# Side-chain substitutions in a nanobody against a DUF1971 protein

The target was a DUF1971 domain-containing protein from Bradyrhizobium sp.

Target sequence: MNEQSELWQAIPPGLPADVVAYGRTPDFTPQTLPAAFKSAHTTKSGVWGLIRVLEGRLSYHLELPHEGSKLVSAGETAPIPPNIPHRVAFVEGGRFFVEFFKKRNP

Starting nanobody, numbered sequentially along the chain: EVQLVESGGGLVQTGGSLRLSCTASGSISSFFFMGWYRQVPGTQYELVAGIFSFGSTFYEDSVKGRFTISRDNAKNTLYLQMNSLKPEDTGMYYCAGNKGSSGSLSWGQGTQVTVSS

Predicted complex (target, then binder):
Amino acid sequence: MNEQSELWQAIPPGLPADVVAYGRTPDFTPQTLPAAFKSAHTTKSGVWGLIRVLEGRLSYHLELPHEGSKLVSAGETAPIPPNIPHRVAFVEGGRFFVEFFKKRNP
Amino acid sequence: EVQLVESGGGLVQTGGSLRLSCTASGSISSFFFMGWYRQVPGTQYELVAGIFSFGSTFYEDSVKGRFTISRDNAKNTLYLQMNSLKPEDTGMYYCAGNKGSSGSLSWGQGTQVTVSS
């Protein structure tokens, strides 16, 4: 499948089947969310993220040239594709973390 | 269990520099995320700087360009180089990190940084 076309259009509906979790952030709150995450940033090449919202609501945006945004509520998740500039912000306080995934046989 | 111990805090004048160290009793490479947090008593912790096992770093806006986080796996040590210190940087600084897929942070005991005007 064309990875560039999928990333260019929208936030993917889920993670690829061939990735496995290998780490996670601590929980972030409005007081501990790094400012760098509020502006455009990327994951490493070949690394997927999965936003997991525990409390409140998070806005999640892909940056240009990609288009996509999603409000992620408590109990919901959203994938972050590799090498895609994105940003996040709390809508009404809250708490979330990011789980990181890489290919099973990198 | 890996223990974290901070050092390098102290009293310094505005414009001065300090280097904080956080030494691990075991392998620091087992931490997926490590960071420096700071707190003025009676306030919430603030994540000042962080570093992932894959090398990416990030900083709170008020310290960007002045503070540098780094880790030396061979010495089992996390560093925070603090330059151009300001009175608002005063606080207790803690080293913390999480292992593997765990969301639980391991915390150090803290080291006091006081910046006089």

Every structure and binding outcome described here was predicted by computation, not measured.

## CDR1 and CDR3 along the target's Tyr22–Pro26 stretch

The first step, F32K/F58I/G103Q, ranked far lower than the starting design. The binder's Phe32, in CDR1, had rested against the target's Tyr22, Gly23, Arg24 and Phe100. Its Phe58, in CDR2, had met the target's Pro34 and Phe37, while Gly103 in CDR3 only grazed the surface. The variant had no reliable pose. A charged lysine may have been a poor substitute for a broad nonpolar ring, but the three substitutions could not be judged separately.

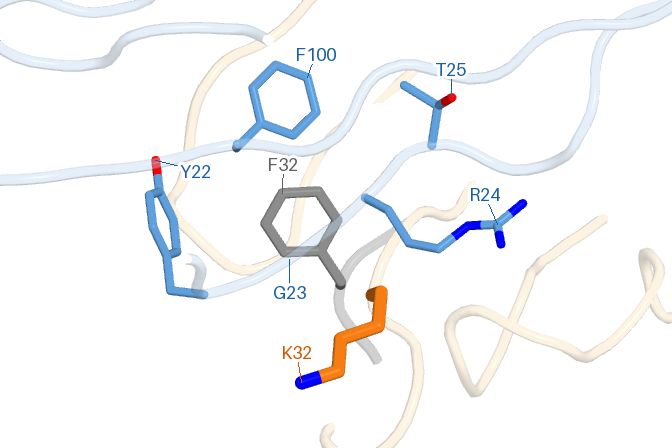
F32K beside the target's Tyr22, Gly23, Arg24 and Phe100, with the old side chain gray, the new one orange and target residues blue. In every panel, a dashed line is a polar contact in that particular model; only those that persist from model to model count as bonds in the text.

With N98E/S101K, predicted binding was much weaker than for the start. In CDR3, Asn98 had formed a hydrogen bond to the backbone of the target's Arg24, a residue that the binder's Ser101 only brushed. No dependable complex emerged. Glutamate is longer than asparagine and cannot normally donate a hydrogen bond, and the new lysine may have been unwelcome near the target's arginine.

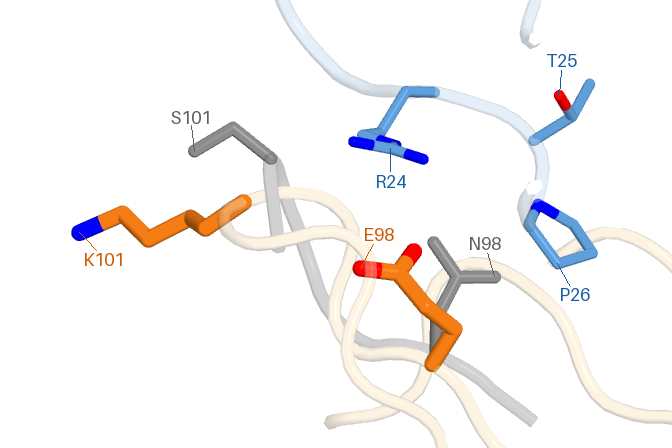
N98E/S101K near the target's Arg24, Thr25 and Pro26.

F33K/S56V was predicted to bind far worse than the start, and its placement was uncertain. The binder's Phe33, in CDR1, had lain against the target's Pro26, whereas Ser56 in CDR2 scarcely reached the target's Lys44. Aromatic rings pair well with proline, so exchanging one for lysine was plausibly the more costly substitution.

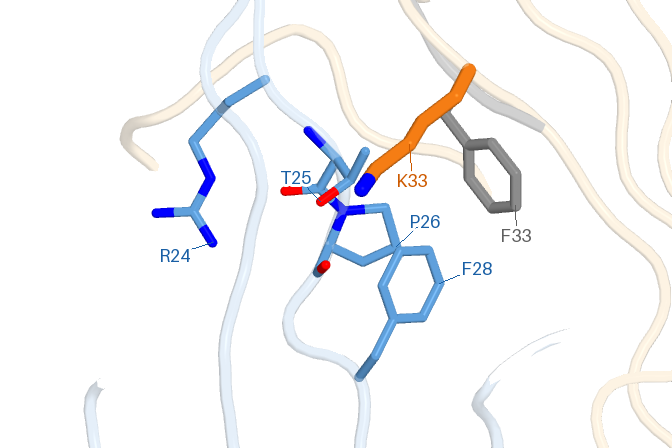
F33K overlaid on the earlier pose, with the target's Arg24, Thr25, Pro26 and Phe28.

The predicted effect of F32N/N98T/G103T was strongly negative, again without a settled pose. Asparagine at binder position 32 offered little nonpolar surface to the target's Tyr22 and Phe100. Threonine at binder position 98 lacked the amide that had reached the target's Arg24 backbone. Either loss could have mattered, as could stiffening CDR3 by removing a glycine.

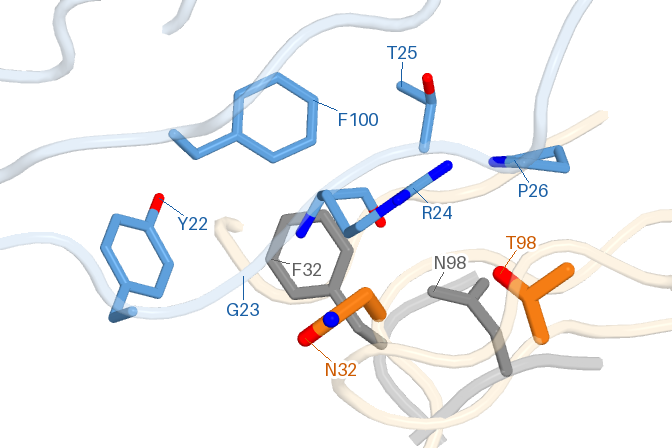
F32N/N98T against the target's Tyr22–Pro26 stretch and Phe100.

## The rings around the target's Phe100

F52Y/G103V also ranked far below the starting design. The binder's Phe52, in CDR2, had sat among the target's Thr25, Phe37 and Phe100, and the variant could not be placed with confidence. Tyrosine adds only a hydroxyl, but that group needs both room and a polar partner, which this site may have lacked. The branched valine in CDR3 was another possible cause.

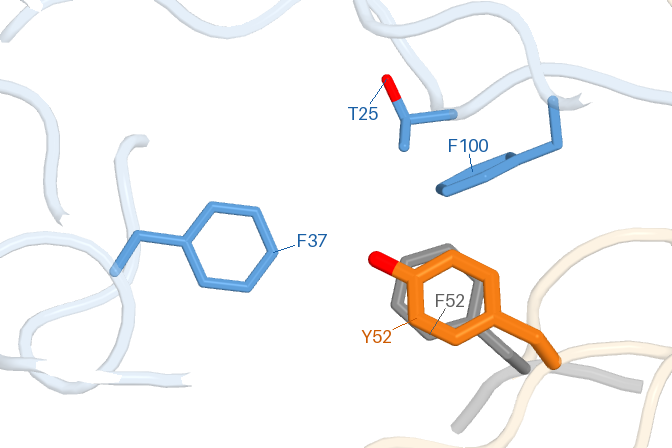
F52Y among the target's Thr25, Phe37 and Phe100.

The next step, F32L/F54Y/N98K, was predicted to bind much more weakly than the start. The binder's Phe32 and Phe54 had both touched the target's Phe100, and Phe54, in CDR2, also leaned on the target's Lys44. Both rings were altered, and the binder's hydrogen-bonding Asn98 gave way to a positive charge near the target's Arg24. Without a trustworthy pose, the loss could not be traced to any one substitution.

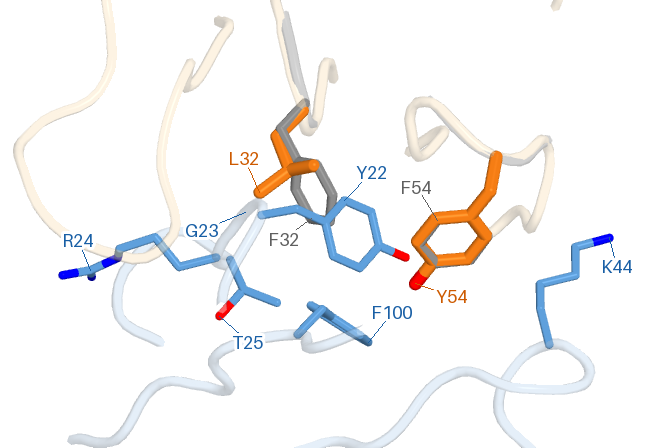
F32L/F54Y overlaid on the earlier pose, near the target's Tyr22, Arg24, Lys44 and Phe100.

## The contact with the target's Pro26

Predicted binding became far weaker with Y59T/S101A/L105E, and no clear binding arrangement remained. The binder's Tyr59 in CDR2 had only skimmed the target's Ala35 and Ala36, and its Ser101 was similarly peripheral. Leu105 in CDR3, however, had made a nonpolar contact with the target's Pro26. A carboxylate is costly to shield from water, which suggested a poor fit for glutamate there.

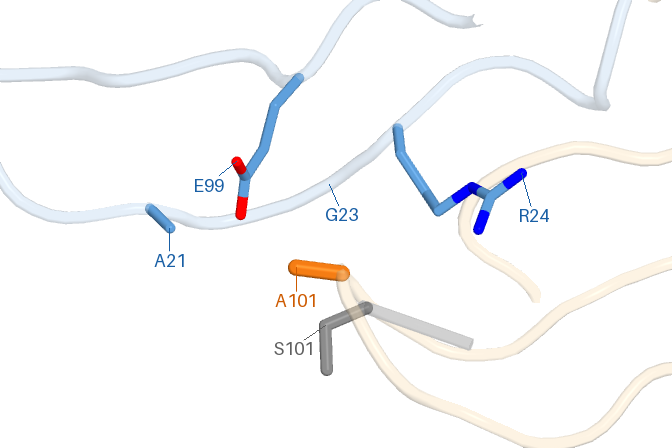
S101A near the target's Ala21, Gly23, Arg24 and Glu99.

S30R/S104E/L105A ranked far lower than the start and gave no convincing complex. Neither of the binder's serines, in CDR1 and CDR3 respectively, had made a lasting contact with the target. Alanine may have been too short to reach the target's Pro26 as leucine had, although the new charges could also have disturbed the binder's loops.

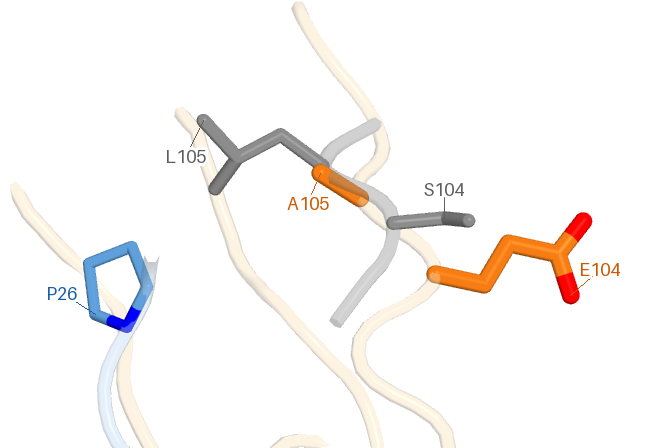
S104E/L105A beside the target's Pro26.

For F32V/F58Y/L105I, the predicted effect was again strongly negative, with the pose unresolved. Valine was much smaller than the binder's original ring at position 32, and tyrosine added a hydroxyl where the binder had met the target's Pro34 and Phe37. Isoleucine moved the branch point of the side chain that had faced the target's Pro26. Keeping these positions broadly hydrophobic was apparently not enough.

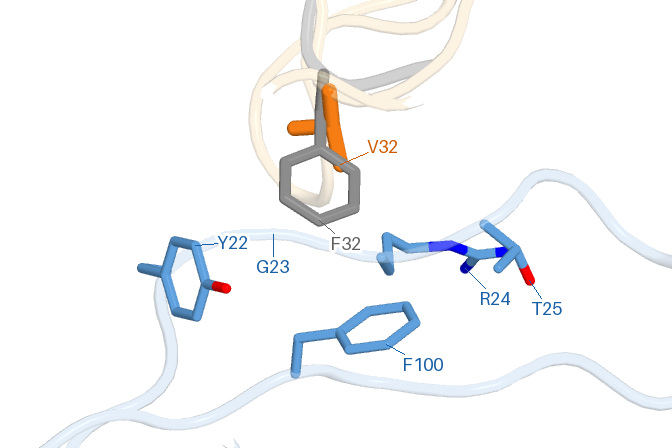
F32V overlaid on the earlier pose, against the target's Tyr22, Gly23, Arg24 and Phe100.

## CDR2 between the target's Phe37 and Lys44

F32L/S56T/F58D was predicted to bind far worse than the start, and no reliable pose was found. Threonine was a modest change at the binder's lightly engaged position 56. The likelier causes were the loss of the flat ring at binder position 32 and the arrival of a charge at position 58, which had faced the target's nonpolar Pro34 and Phe37.

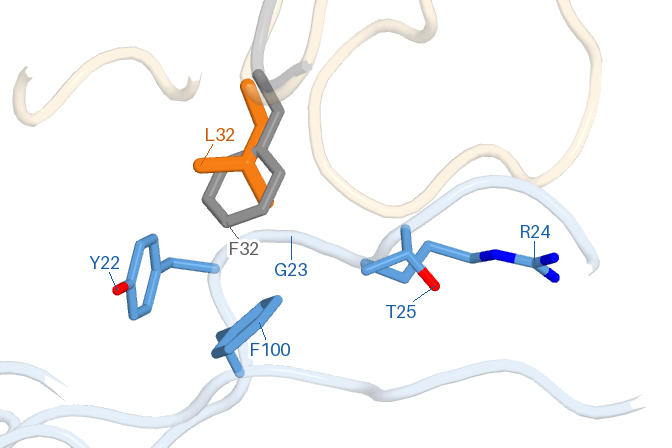
F32L next to the target's Tyr22, Gly23, Arg24 and Phe100.

Much weaker binding was also predicted for F33I/F54L/L105M, whose position on the target stayed uncertain. The binder's Phe33 and Leu105 had shared the target's Pro26, while its Phe54 had spanned the target's Lys44 and Phe100. All the replacements were nonpolar, so side-chain shape probably mattered somewhere in this group.

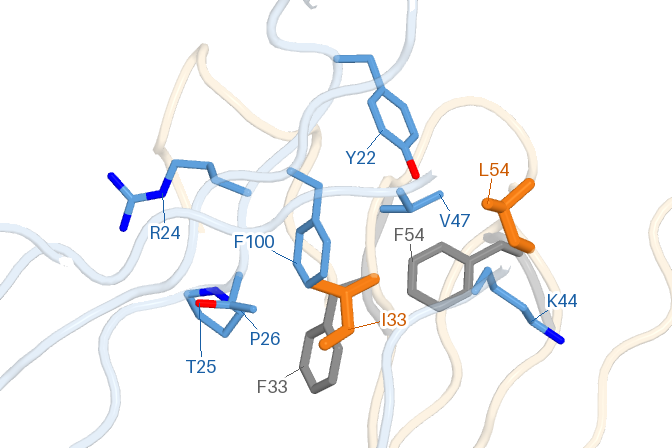
F33I/F54L overlaid on the earlier pose, with target residues including Pro26, Lys44, Val47 and Phe100.

F52R/S56R ranked far lower than the start and could not be confidently positioned. One arginine replaced the binder ring that had lain against the target's Phe37 and Phe100, and the other replaced a serine near the target's Lys44. Burial of the first charge or repulsion of the second could have accounted for the result.

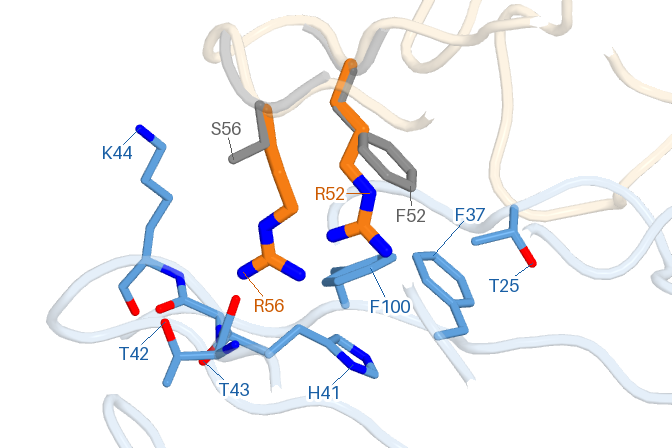
F52R/S56R overlaid on the earlier pose, near the target's Thr25, Phe37, Lys44 and Phe100.

## CDR3 beside the target's Arg24

Y59F/N98Y was predicted to bind far more weakly than the start, with no well-defined complex. Binder position 59 lost only a hydroxyl from a side chain at the fringe of the interface. At position 98, a bulky ring probably could not reproduce the compact amide's hydrogen bond to the target's Arg24 backbone.

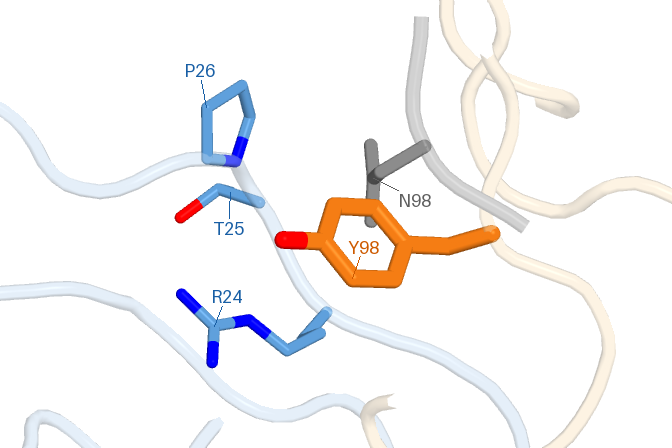
N98Y beside the target's Arg24, Thr25 and Pro26.

F32Y/S101E ranked lower than the start, though the drop was less severe than in the preceding steps. Tyrosine preserved the binder ring that had covered the target's Tyr22–Arg24 strand, and glutamate could in principle have complemented the target's Arg24. The pose was too uncertain to confirm either contact.

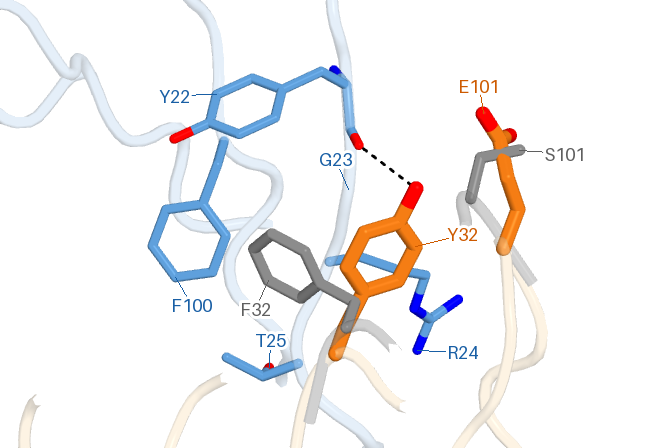
F32Y/S101E with the target's Tyr22, Gly23, Arg24 and Phe100.

S56D/S101T/G103D left predicted binding essentially unchanged. All three binder positions went from glancing contacts to firmer ones. Asp56 lay against the target's Lys44 and hydrogen-bonded to its backbone, and Thr101 settled against the target's Arg24. Asp103 made a backbone-to-backbone hydrogen bond with the target's Asp27, but this brought two negative charges close together.

Elsewhere, the binder's Phe54 exchanged the target's Lys44 for Tyr22 and Val47, and framework contacts with the target's Thr32 and Ala35 disappeared. Gains and costs appeared to cancel, and the starting sequence remained the best design so far.

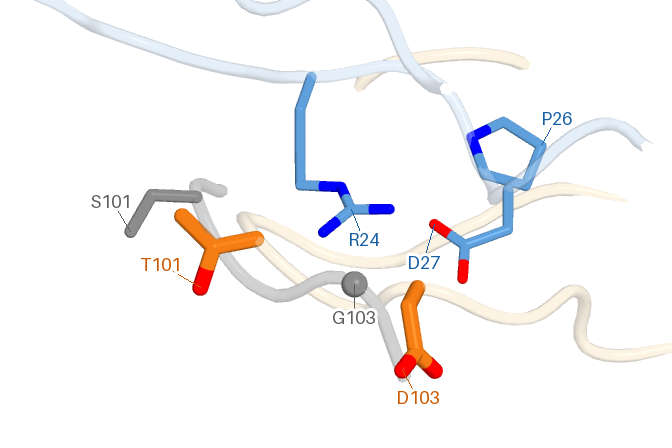
S101T/G103D near the target's Arg24, Pro26 and Asp27.

F52L/G100R was predicted to bind more tightly than the start and became the best design so far. The binder's Leu52 kept the contact with the target's Phe100 but gave up Thr25 and Phe37. In CDR3, Gly100 had hardly touched the target. Arg100 now hydrogen-bonded to the backbone of the target's Tyr22, and its own backbone bonded to that of the target's Arg24.

The binder's Phe54 also reached the target's Tyr22 and Val47, and its Asn98 met the target's Pro26, while contacts from binder Leu47, Phe58 and Asp61 to target Thr32, Pro34 and Ala35, respectively, were lost. The smaller leucine may have let the loops settle differently, but its contribution was not separated from the arginine's.

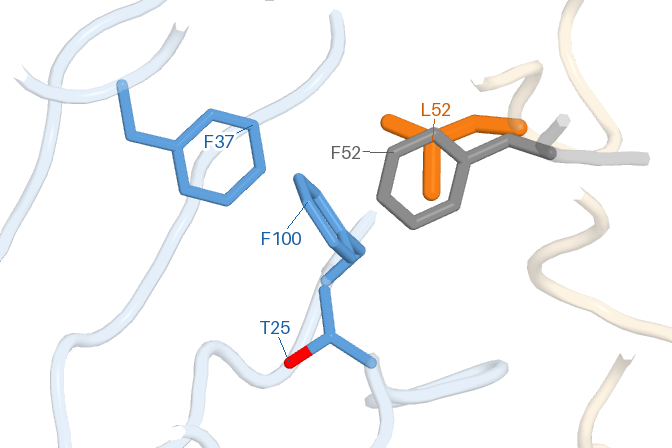
F52L among the target's Thr25, Phe37 and Phe100.

Applied to that design, F58I/R100G/S101L ranked higher still and was carried forward. The binder's Phe58 had by then been touching the target's Phe37 and His41, and Ile58 retained only Phe37. Restoring glycine at binder position 100 removed the hydrogen bond to the target's Tyr22 but preserved the backbone pairing with its Arg24, which therefore did not require arginine. Where the binder's Ser101 had barely reached the target, Leu101 lay across the target's Ala21, Tyr22 and Gly23. The small alanine and glycine plausibly left room for a larger nonpolar group.

The pose also shifted. The binder's framework Leu47 left the target's Pro34 and formed a backbone hydrogen bond with its Thr32. Binder Phe54 traded the target's Tyr22 for Thr43, and binder Asn98 moved off the target's Pro26. F58I had also been part of the first step, a reminder that a group's outcome need not describe each member.

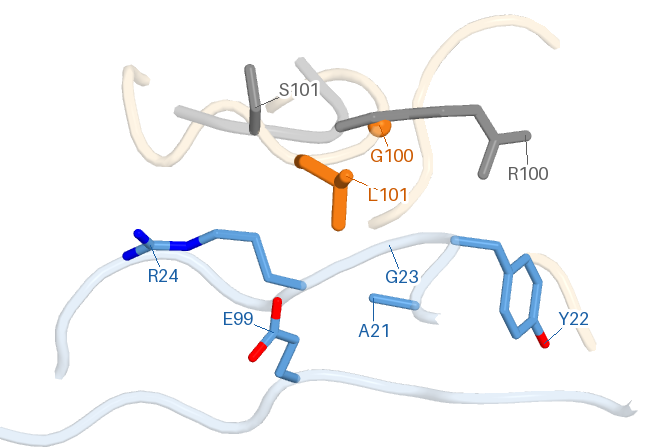
R100G/S101L along the target's Ala21–Arg24 strand, with its Glu99 also shown.

## The contacts with the target's Tyr22 and Phe37

F32D/I58S was predicted to bind far worse than the best design so far and was not kept. The binder's Phe32 had covered the target's Tyr22, Gly23, Arg24 and Phe100, whereas Asp32 only grazed the first three. The nearby arginine apparently did not compensate for the missing ring. Binder Ser58 touched the target's Pro34 in place of Phe37, and binder Leu47 returned to Pro34, losing its hydrogen bond to the target's Thr32. Both substitutions removed nonpolar surface, so they may have shared the cost.

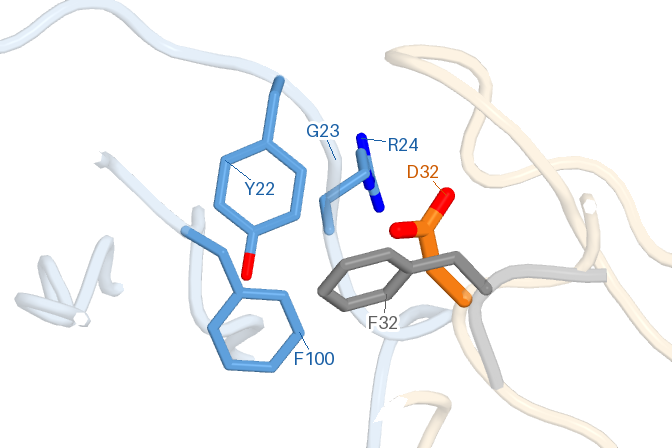
F32D facing the target's Tyr22, Gly23, Arg24 and Phe100.

## The interface as a whole

The best design overall differed from the start by F52L/F58I/S101L. It ranked far higher than the start, and its predicted interface was moderately confident.

Final sequence: EVQLVESGGGLVQTGGSLRLSCTASGSISSFFFMGWYRQVPGTQYELVAGILSFGSTIYEDSVKGRFTISRDNAKNTLYLQMNSLKPEDTGMYYCAGNKGLSGSLSWGQGTQVTVSS

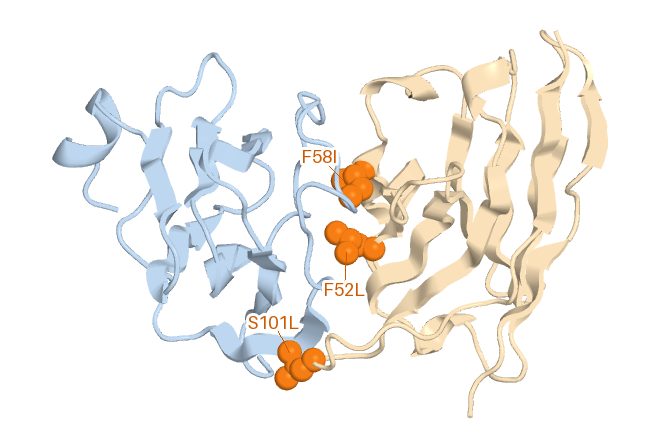
The whole final complex, with the target pale blue, the binder pale orange and side chains that differ from the start as orange spheres.

The predictions favored nonpolar coverage of the target's Ala21–Arg24 strand and Phe100, supplied by the binder's Phe32, Leu52, Phe54 and Leu101. Binder Phe33 and Leu105 covered the target's Pro26, and Ile58 met its Phe37. The favored polar contacts were with the target's backbone: the binder's Asn98 and the main chain of its Gly100 bonded to Arg24, and the main chain of its Leu47 to Thr32.

Because substitutions always came in groups, these preferences remained inferences. The predictions favored keeping phenylalanine at binder positions 32, 33 and 54, asparagine at 98 and leucine at 105, since every variant that changed one of them ranked lower. They supported medium-sized aliphatic side chains at 52, 58 and 101. They argued against charged or small polar residues on the nonpolar contacts, and against assuming that one hydrophobic shape could stand in for another.